# Editing a minibinder against an Ead/Ea22-like family protein

The target is an Ead/Ea22-like family protein: MQIGDVNAAHYIEYGRADGGDPTLMLWREWRVAHDQFEKFCRRQQRLETALIAAIGFPQVHIAVPDEYSVVSAFTLEEIDRQFGDATENAEAKCSAKAVLAERQAAWDALDERMGYSLAKQAEHEAFAMQAERLNDLFAQPAKSVAGAAAKLHAVLAMGEDSPADEFPWPQIRAAMTDLLSLGSRPSRI

The starting minibinder: MEEVNLRQSTAEIERDKDTGDVTVRVRYEDEDNPLASVYVTYRYRPKTGEVTHKLSPSGFVLSAEEYKDAIDEARKLFYAALAA

Predicted starting complex, target first:
């Protein structure tokens, strides 16, 4: 019953498609944009994984003077906060800032070489395209049960990684299941 | 009555003792519309070295810039959790 269920997408796609409901075309266009967004997400995350594996995320480890073991700082502000303004800490603070700057420069250089920031930009553009297709889909009144189910399918796909037992996901899945069941009934009465 | 507390949904850190996986889940809420909730999950899998994240729902709620900001903020929390 998962929205990733092949059966739900197959019914919507391969149900009677006589061209009477423009919602189905808009739903297919949204699916293309959604699939592209997912592909760009995977590519960007693969590059992040490779960057972390190569040089780690830019940070500095600071020994805490009052017997903390070690804390991490990711920004100049965090370094300032950790050392405070005491003059006896000034050289250690300056050294930590220099190490952070060096690690940030290494990250930026490798990012430029790998195209990680470019991949992030491509992902953001694909997100915007998906959002536009989704708006178009929901602006079109459905003219069939399959068209209404296609809208619910899109909502469930957008929430696929949300907690599955948390509102509103179980309720939306139940409604889509009912629509698919009603749409597959033979005409009678 | 309810086990879900909308006002107390914050960053959660989970460390799986069997796999060593580290997961940070951040919930973002709109105070004016509590049904407009967004989750960012960041995960490290030490067995494979993979770092992944997912935002959900991935449509309707956030603009592209808000999406970027949500991911960036969750990433900072995630790397702080890994360093701990």
């Amino acid at each position: 019953m998962q929205i990733g269920d092949v059966n739900a997408a197959h019914y919507i796609e391969y149900g009677r498609a006589d061209g009477g409901d423009p919602t189905l075309m808009l739903w297919r266009e949204w699916r293309v944009a959604h699939d592209q967004f997912e592909k760009f997400c995977r590519r960007q995350q693969r590059l992040e994984t490779a960057l972390i594996a190569a040089i780690g995320f830019p940070q500095v480890h600071i020994a805490v003077p009052d017997e903390y073991s070690v804390v991490s700082a990711f920004t100049l502000e965090e370094i300032d906060r950790q050392f405070g303004d005491a003059t006896e800490n000034a050289e250690a603070k300056c050294s930590a800032k220099a190490v952070l700057a060096e690690r940030q420069a290494a990250w930026d250089a490798l990012d430029e070489r790998m195209g990680y920031s470019l991949a992030k930009q491509a992902e953001h553009e694909a997100f915007a395209m998906q959002a536009e297709r989704l708006n178009d889909l929901f602006a079109q009144p459905a003219k069939s049960v399959a068209g209404a189910a296609a809208k619910l399918h899109a909502v469930l796909a957008m929430g696929e990684d949300s907690p599955a037992d948390e509102f509103p996901w179980p309720q939306i899945r139940a409604a889509m299941t009912d629509l698919l069941s009603l749409g597959s009934r033979p005409s009678r009465i | 009555m309810e086990e879900v507390n909308l006002r107390q949904s914050t960053a959660e850190i989970e460390r799986d003792k069997d796999t060593g996986d580290v997961t940070v889940r951040v919930r973002y809420e709109d105070e004016d519309n509590p049904l407009a909730s967004v989750y960012v999950t960041y995960r490290y899998r030490p067995k494979t070295g993979e770092v992944t994240h997912k935002l959900s729902p991935s449509g309707f709620v956030l603009s592209a810039e808000e999406y970027k900001d949500a991911i960036d903020e969750a990433r900072k929390l995630f790397y702080a959790a890994l360093a701990a």

Every structure and every verdict on binding here comes from computation rather than experiment.

## 1. Phe60Tyr

Q: Does binding survive the binder edit Phe60Tyr intact?

A: No, it is predicted to weaken. Phe60, in a binder loop, rests against the target's Leu134, Phe138, Val155 and Met158, while tyrosine keeps only Leu134. Its hydroxyl probably suits this nonpolar patch poorly. The starting design remains the template, the best so far and the basis for the next edit.

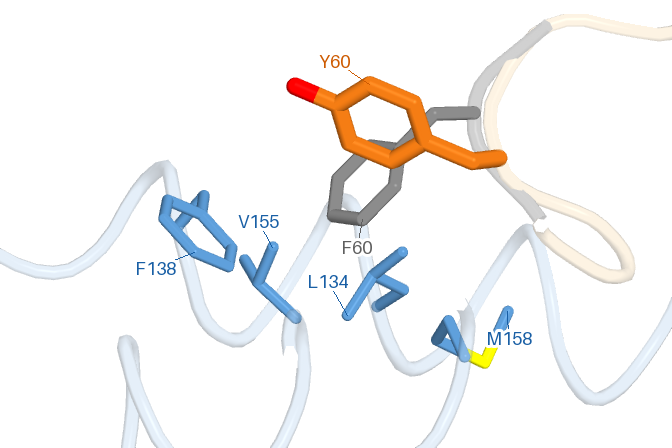
Phe60Tyr, with the old side chain gray, the new one orange, and target residues Leu134, Phe138, Val155 and Met158 blue. Each close-up shows one of several predicted models, with close polar atoms joined by dashes; the text counts only contacts that most of the models share.

## 2. Arg27Glu, Leu35Lys, Phe60Met

Q: Is the variant with Arg27Glu, Leu35Lys and Phe60Met a weaker or stronger partner for the target?

A: Weaker, the prediction suggests. Methionine fails to settle on the patch that Phe60 covers. Strand position 27 loses a glancing contact with target Glu166, and loop position 35 has no stable partner before or after. The blame cannot be pinned on one edit, and none is kept.

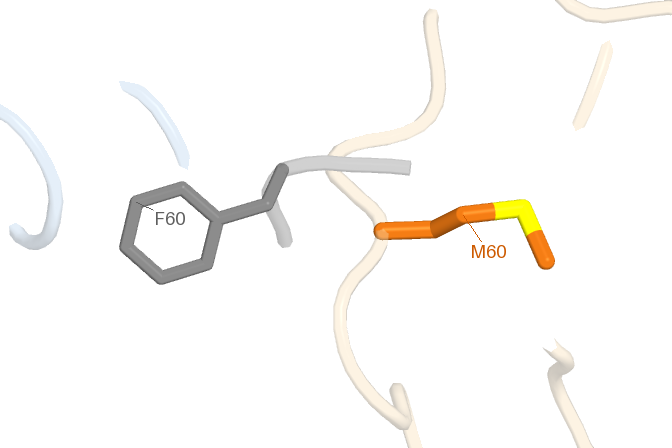
Phe60Met, with the old binder overlaid on the new pose.

## 3. Glu50Ser

Q: Suppose Glu50Ser were introduced into the binder. What would happen to its binding?

A: It would be expected to weaken sharply. Either side chain, on the fourth strand, only grazes target Thr49. Elsewhere, binder Tyr39 lets go of target Pro163 and Glu166, and binder Tyr42 loses its hydrogen bond to target Glu48. The local contacts do not explain so large an effect.

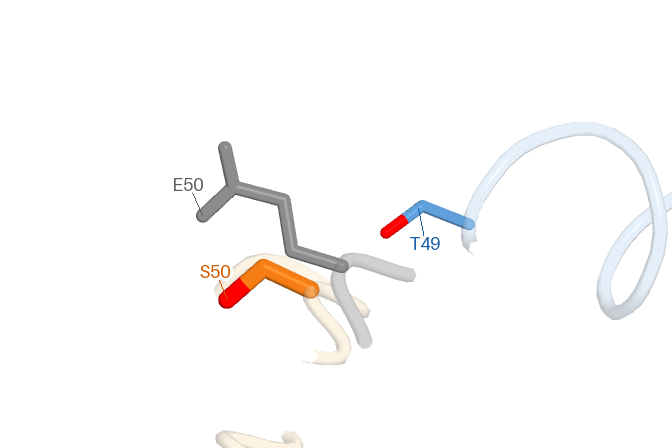
Glu50Ser beside target Thr49.

## 4. Phe60Gly

Q: Does binding survive Phe60Gly intact?

A: Yes, and it is predicted to improve. Glycine gives up the ring's packing and merely brushes target Leu134 and Met158, but binder Leu55 now lies against target Phe127. A more flexible loop may let the adjoining strand seat better. This variant becomes the template.

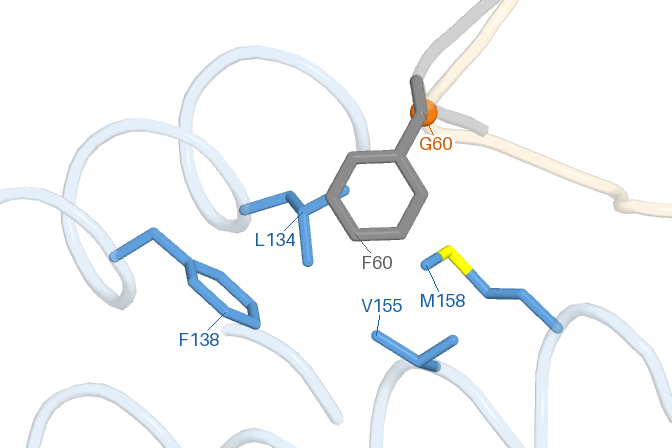
Phe60Gly with target Leu134, Phe138, Val155 and Met158.

## 5. Ser58Leu, Tyr67Leu, Tyr79Ala

Q: Do Ser58Leu, Tyr67Leu and Tyr79Ala together make a weaker or stronger partner?

A: Far weaker, by prediction, and the binder can no longer be placed reliably. In the template, loop residue Ser58 hydrogen-bonds to target Gln130 and Met158. On the helix, Tyr67 lies against target Phe37 and Phe127 and bonds to Glu123, while Tyr79 lies against target Ile52, Phe57 and Phe74 and bonds to Glu48. Losing any of these hydroxyls or rings could be costly.

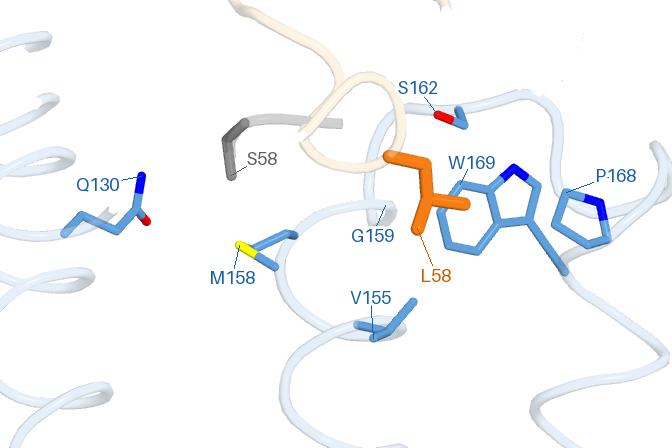
Ser58Leu overlaid on the earlier design's pose, near target Gln130, Met158 and Trp169.

## 6. Lys54Leu, Arg75Met, Ala80Tyr

Q: Suppose the binder took on Lys54Leu, Arg75Met and Ala80Tyr. What would happen?

A: Predicted binding would fall steeply, with no dependable arrangement of the complex. Leucine cannot keep strand residue Lys54's salt bridge to target Asp161. On the helix, methionine removes a like charge near target Lys120, but tyrosine may crowd target Phe74, where alanine fits. These effects cannot be separated.

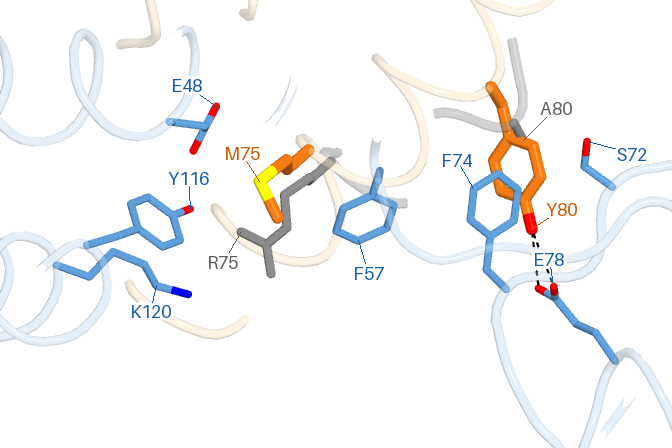
Arg75Met and Ala80Tyr with target residues including Phe57, Phe74 and Lys120.

## 7. Leu35Arg

Q: Does binding come through Leu35Arg intact?

A: No, modelled binding weakens greatly. In the current template, loop residue Leu35 leans on target Phe167, whereas arginine finds no lasting partner. Binder Leu55 and Pro57 also leave target Phe127 and Trp169, respectively. The nonpolar contact may help steady this side of the interface.

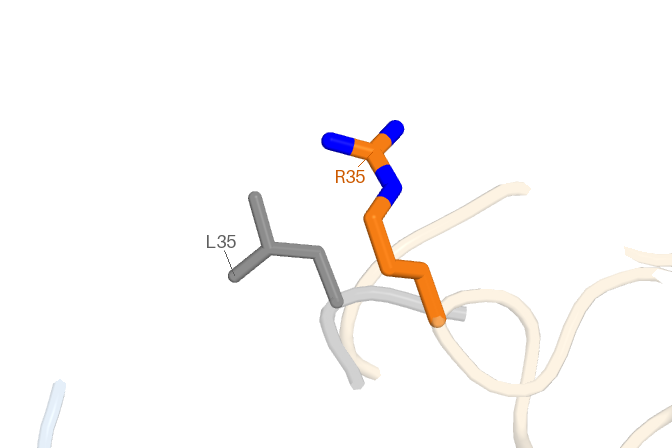
Leu35Arg, with the old binder superimposed on the new pose.

## 8. His53Tyr

Q: Is the His53Tyr variant a weaker or stronger partner?

A: Weaker, it appears from the model. Tyrosine keeps this fourth-strand position's packing and backbone hydrogen bond with target Gln45, and reaches target Glu123 to pack and hydrogen-bond there too. However, binder Leu35 parts from target Phe167, and binder Tyr39 from target Pro163 and Glu166. Those losses may outweigh the gains, and the template is unchanged.

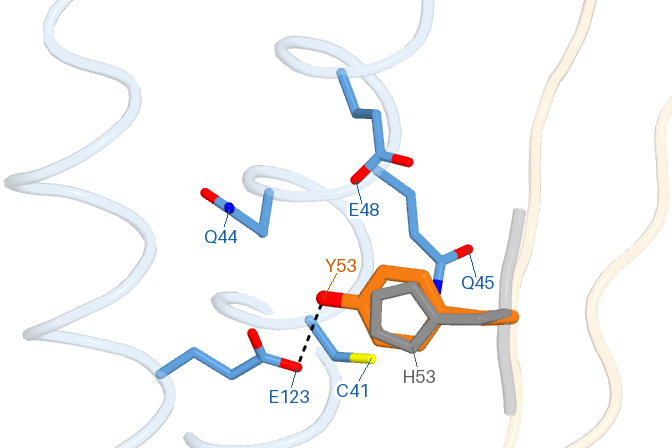
His53Tyr among target Cys41, Gln44, Gln45, Glu48 and Glu123.

## 9. Ser56Tyr, Leu62Val, Ser63Met

Q: Suppose Ser56Tyr, Leu62Val and Ser63Met were introduced. How would binding respond?

A: It would be expected to drop heavily, and no trustworthy bound structure emerges. Ser56, on the fourth strand, nestles against target Asp161 and Ser162 and hydrogen-bonds to them, while loop residues Leu62 and Ser63 only skim target Phe127. Crowding by tyrosine is a plausible cause, though that edit is not isolated.

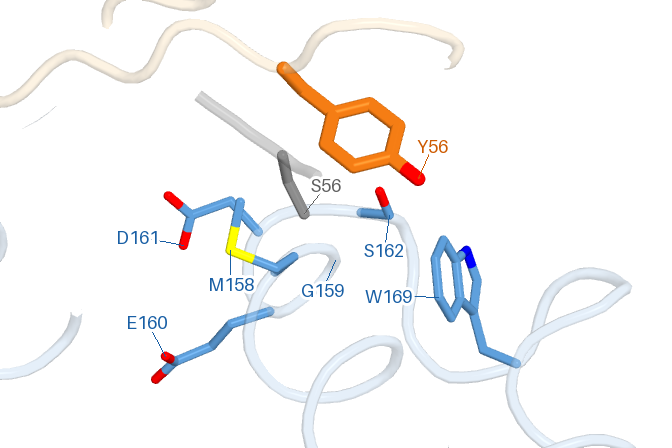
Ser56Tyr with the target stretch from Met158 to Ser162, and Trp169.

## 10. Gly60Val

Q: Does binding survive Gly60Val intact?

A: No, it is predicted to be much weaker. Glycine brushes target Leu134 and Met158, but valine holds nothing steadily, and binder Leu35, Tyr39 and Tyr42 all lose packing. A branched side chain may restrict a loop shape that glycine permits.

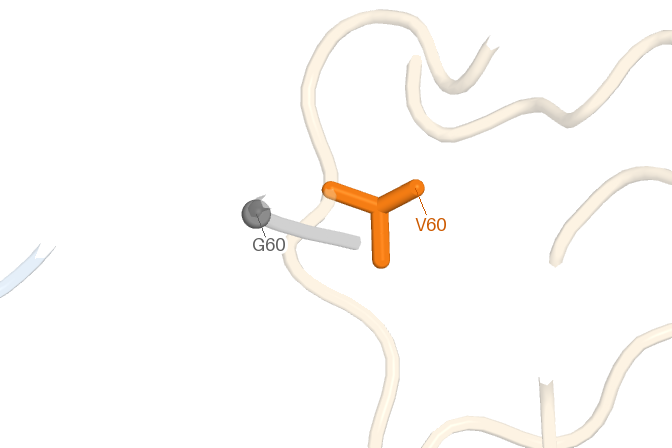
Gly60Val, with the old binder placed on the new pose.

## 11. His53Asp

Q: Is the His53Asp variant a weaker or stronger partner?

A: Much weaker, as computed. Aspartate retains the contacts with target Gln45 and adds a hydrogen bond to Gln44, but it brings negative charge close to the target's Glu48 and Glu123. Repulsion probably contributes, and binder Leu55 and Pro57 also lose their aromatic partners.

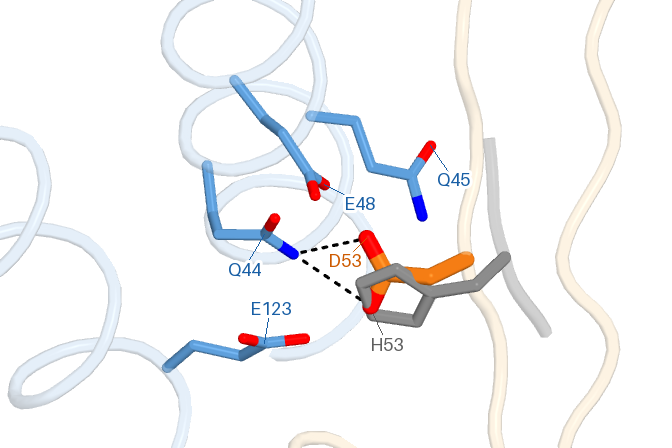
His53Asp with target Gln44, Gln45, Glu48 and Glu123.

## 12. His53Asn

Q: Suppose the edit were His53Asn. What would happen to binding?

A: It would again be predicted to weaken greatly. Neutral asparagine hydrogen-bonds to target Gln44 and Glu48 but loses histidine's packing against Gln45. Binder Ser58 also loses its backbone bonds to target Gln130 and Met158. Charge therefore seems only part of the story, and position 53 may need a ring.

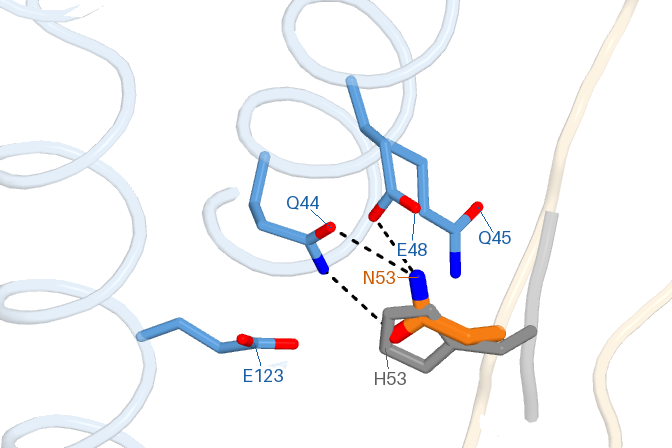
His53Asn with target Gln44, Gln45, Glu48 and Glu123.

## 13. Ser58Val

Q: Does binding withstand Ser58Val?

A: No, computed binding falls sharply. Ser58 bonds through its backbone to target Gln130 and Met158, and through its hydroxyl to the Met158 backbone. Valine keeps none of this, suggesting that a small polar side chain helps hold the loop in place.

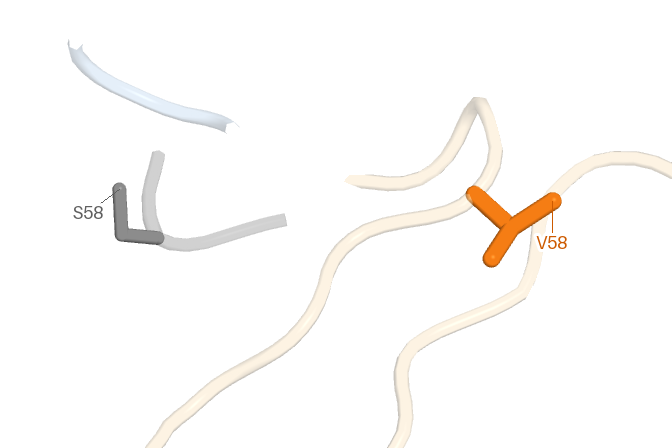
Ser58Val, with the old binder overlaid on the new pose.

## 14. Pro57Tyr

Q: Does Pro57Tyr make a weaker or stronger partner?

A: Far weaker, the model suggests. The loop proline sits against target Met158 and Trp169, and tyrosine trades that packing for a backbone hydrogen bond to target Ser162. Binder Leu35 and Tyr39 lose contacts too. The large ring may not fit here.

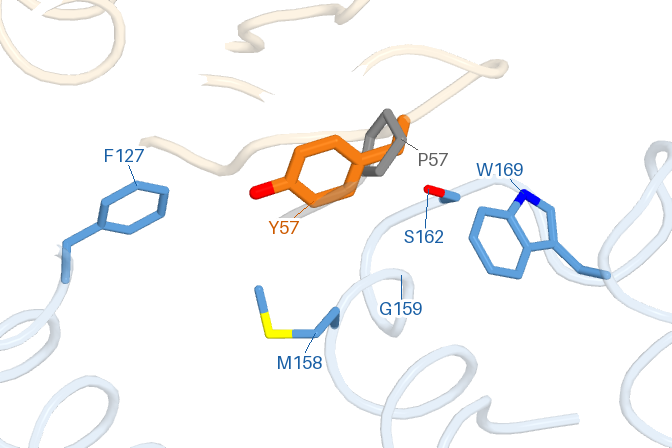
Pro57Tyr, with the old binder overlaid on the new pose, near target Phe127, Met158, Ser162 and Trp169.

## 15. His53Tyr, Ser56Ala, Lys68Asp

Q: Suppose His53Tyr, Ser56Ala and Lys68Asp were introduced together. What would happen to binding?

A: It would be expected to improve. Tyr53 again adds target Glu123 to its contact with Gln45. Ala56 gives up serine's hydrogen bonds but stays snug against target Asp161 and Ser162. On the helix, where Lys68 has no stable partner, Asp68 touches and hydrogen-bonds to target His124. Binder Glu65 also meets His124, and binder Asp72 forms a salt bridge with target Lys120.

Since His53Tyr alone fares worse, the gain presumably needs one or both of the other edits. An acidic helix face may suit this histidine and lysine, but no variant isolates that effect. All three edits enter the template.

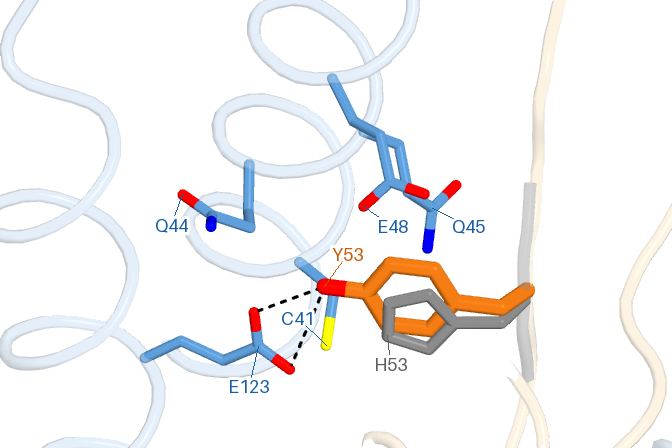
His53Tyr with target Cys41, Gln44, Gln45, Glu48 and Glu123.

## 16. Pro57Gln

Q: Does binding survive Pro57Gln intact?

A: Yes, predicted binding is about the same. Glutamine exchanges packing against target Trp169 for Phe127 and adds a backbone hydrogen bond with target Met158. Binder Arg25 gains a salt bridge to target Asp161, while binder Leu35 leaves target Phe167. Gains and losses seem to cancel, and the template keeps proline.

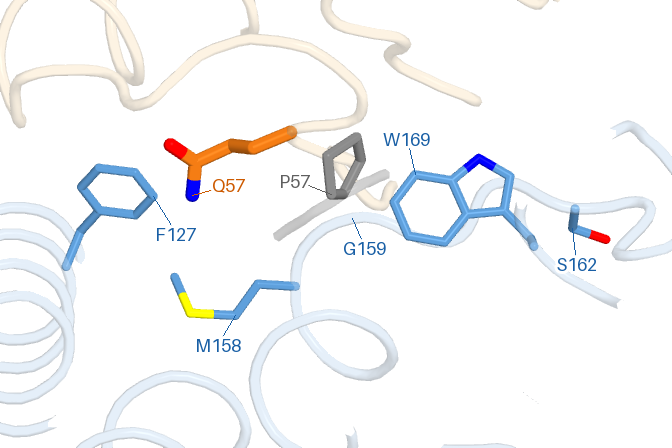
Pro57Gln with target Phe127, Met158, Gly159, Ser162 and Trp169.

## 17. Tyr53Thr, Ala56Tyr, Ala80Trp

Q: Is the variant with Tyr53Thr, Ala56Tyr and Ala80Trp a weaker or stronger partner?

A: Much weaker, by prediction. Thr53 keeps the backbone bond to target Gln45 but loses the ring's packing and the bond to Glu123. Tyr56 touches target Gly159 in place of Asp161, and Trp80 meets target Phe74 as alanine does. The result fits a preference for a ring at 53 and little bulk at 56, without singling out either.

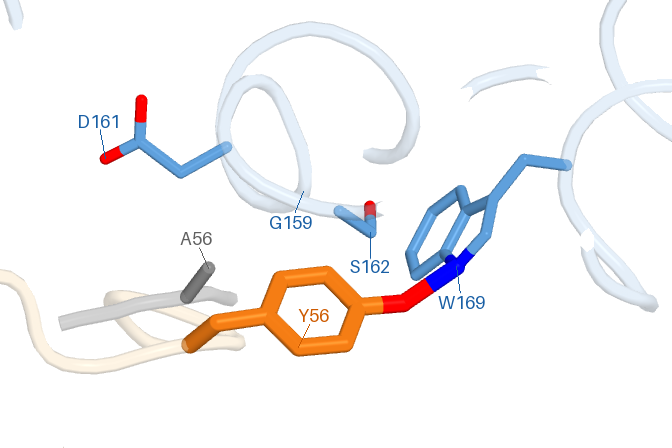
Ala56Tyr with target Gly159, Asp161, Ser162 and Trp169.

## What this target wants from a binder

The best design is variant 15, which carries His53Tyr, Ser56Ala, Phe60Gly and Lys68Asp. Its interface is modelled with confidence, and it is predicted to bind far better than the starting design.

Its sequence: MEEVNLRQSTAEIERDKDTGDVTVRVRYEDEDNPLASVYVTYRYRPKTGEVTYKLAPSGGVLSAEEYDDAIDEARKLFYAALAA

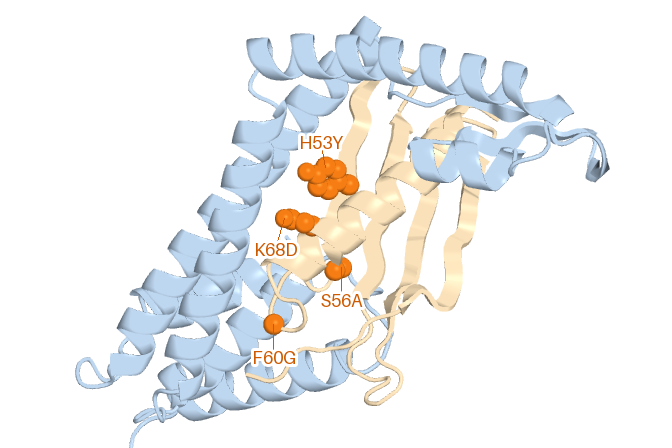
The whole final complex, with the target pale blue, the binder pale orange and the side chains that differ from the start as orange spheres.

The predictions favor an interface carried by the binder's fourth strand, the loop after it and the helix. Tyrosines combine packing with hydrogen bonds to target glutamates: Tyr39 with Glu166, Tyr42 and Tyr79 with Glu48, and Tyr53 and Tyr67 with Glu123. Nonpolar Leu35 and Leu55 cover target Phe167 and Phe127.

In the binder's loop, the predictions favor proline or glutamine at 57, serine at 58 and glycine at 60. Position 53 does best with a ring, and tyrosine beats histidine only in the company of a small Ala56 and an acidic Asp68 facing target His124.

They argue against arginine at 35, serine at 50, aspartate or asparagine at 53, tyrosine at 57, valine at 58 or 60 and, less certainly, bulk at 56. A new local contact is best judged alongside what the rest of the interface gives up.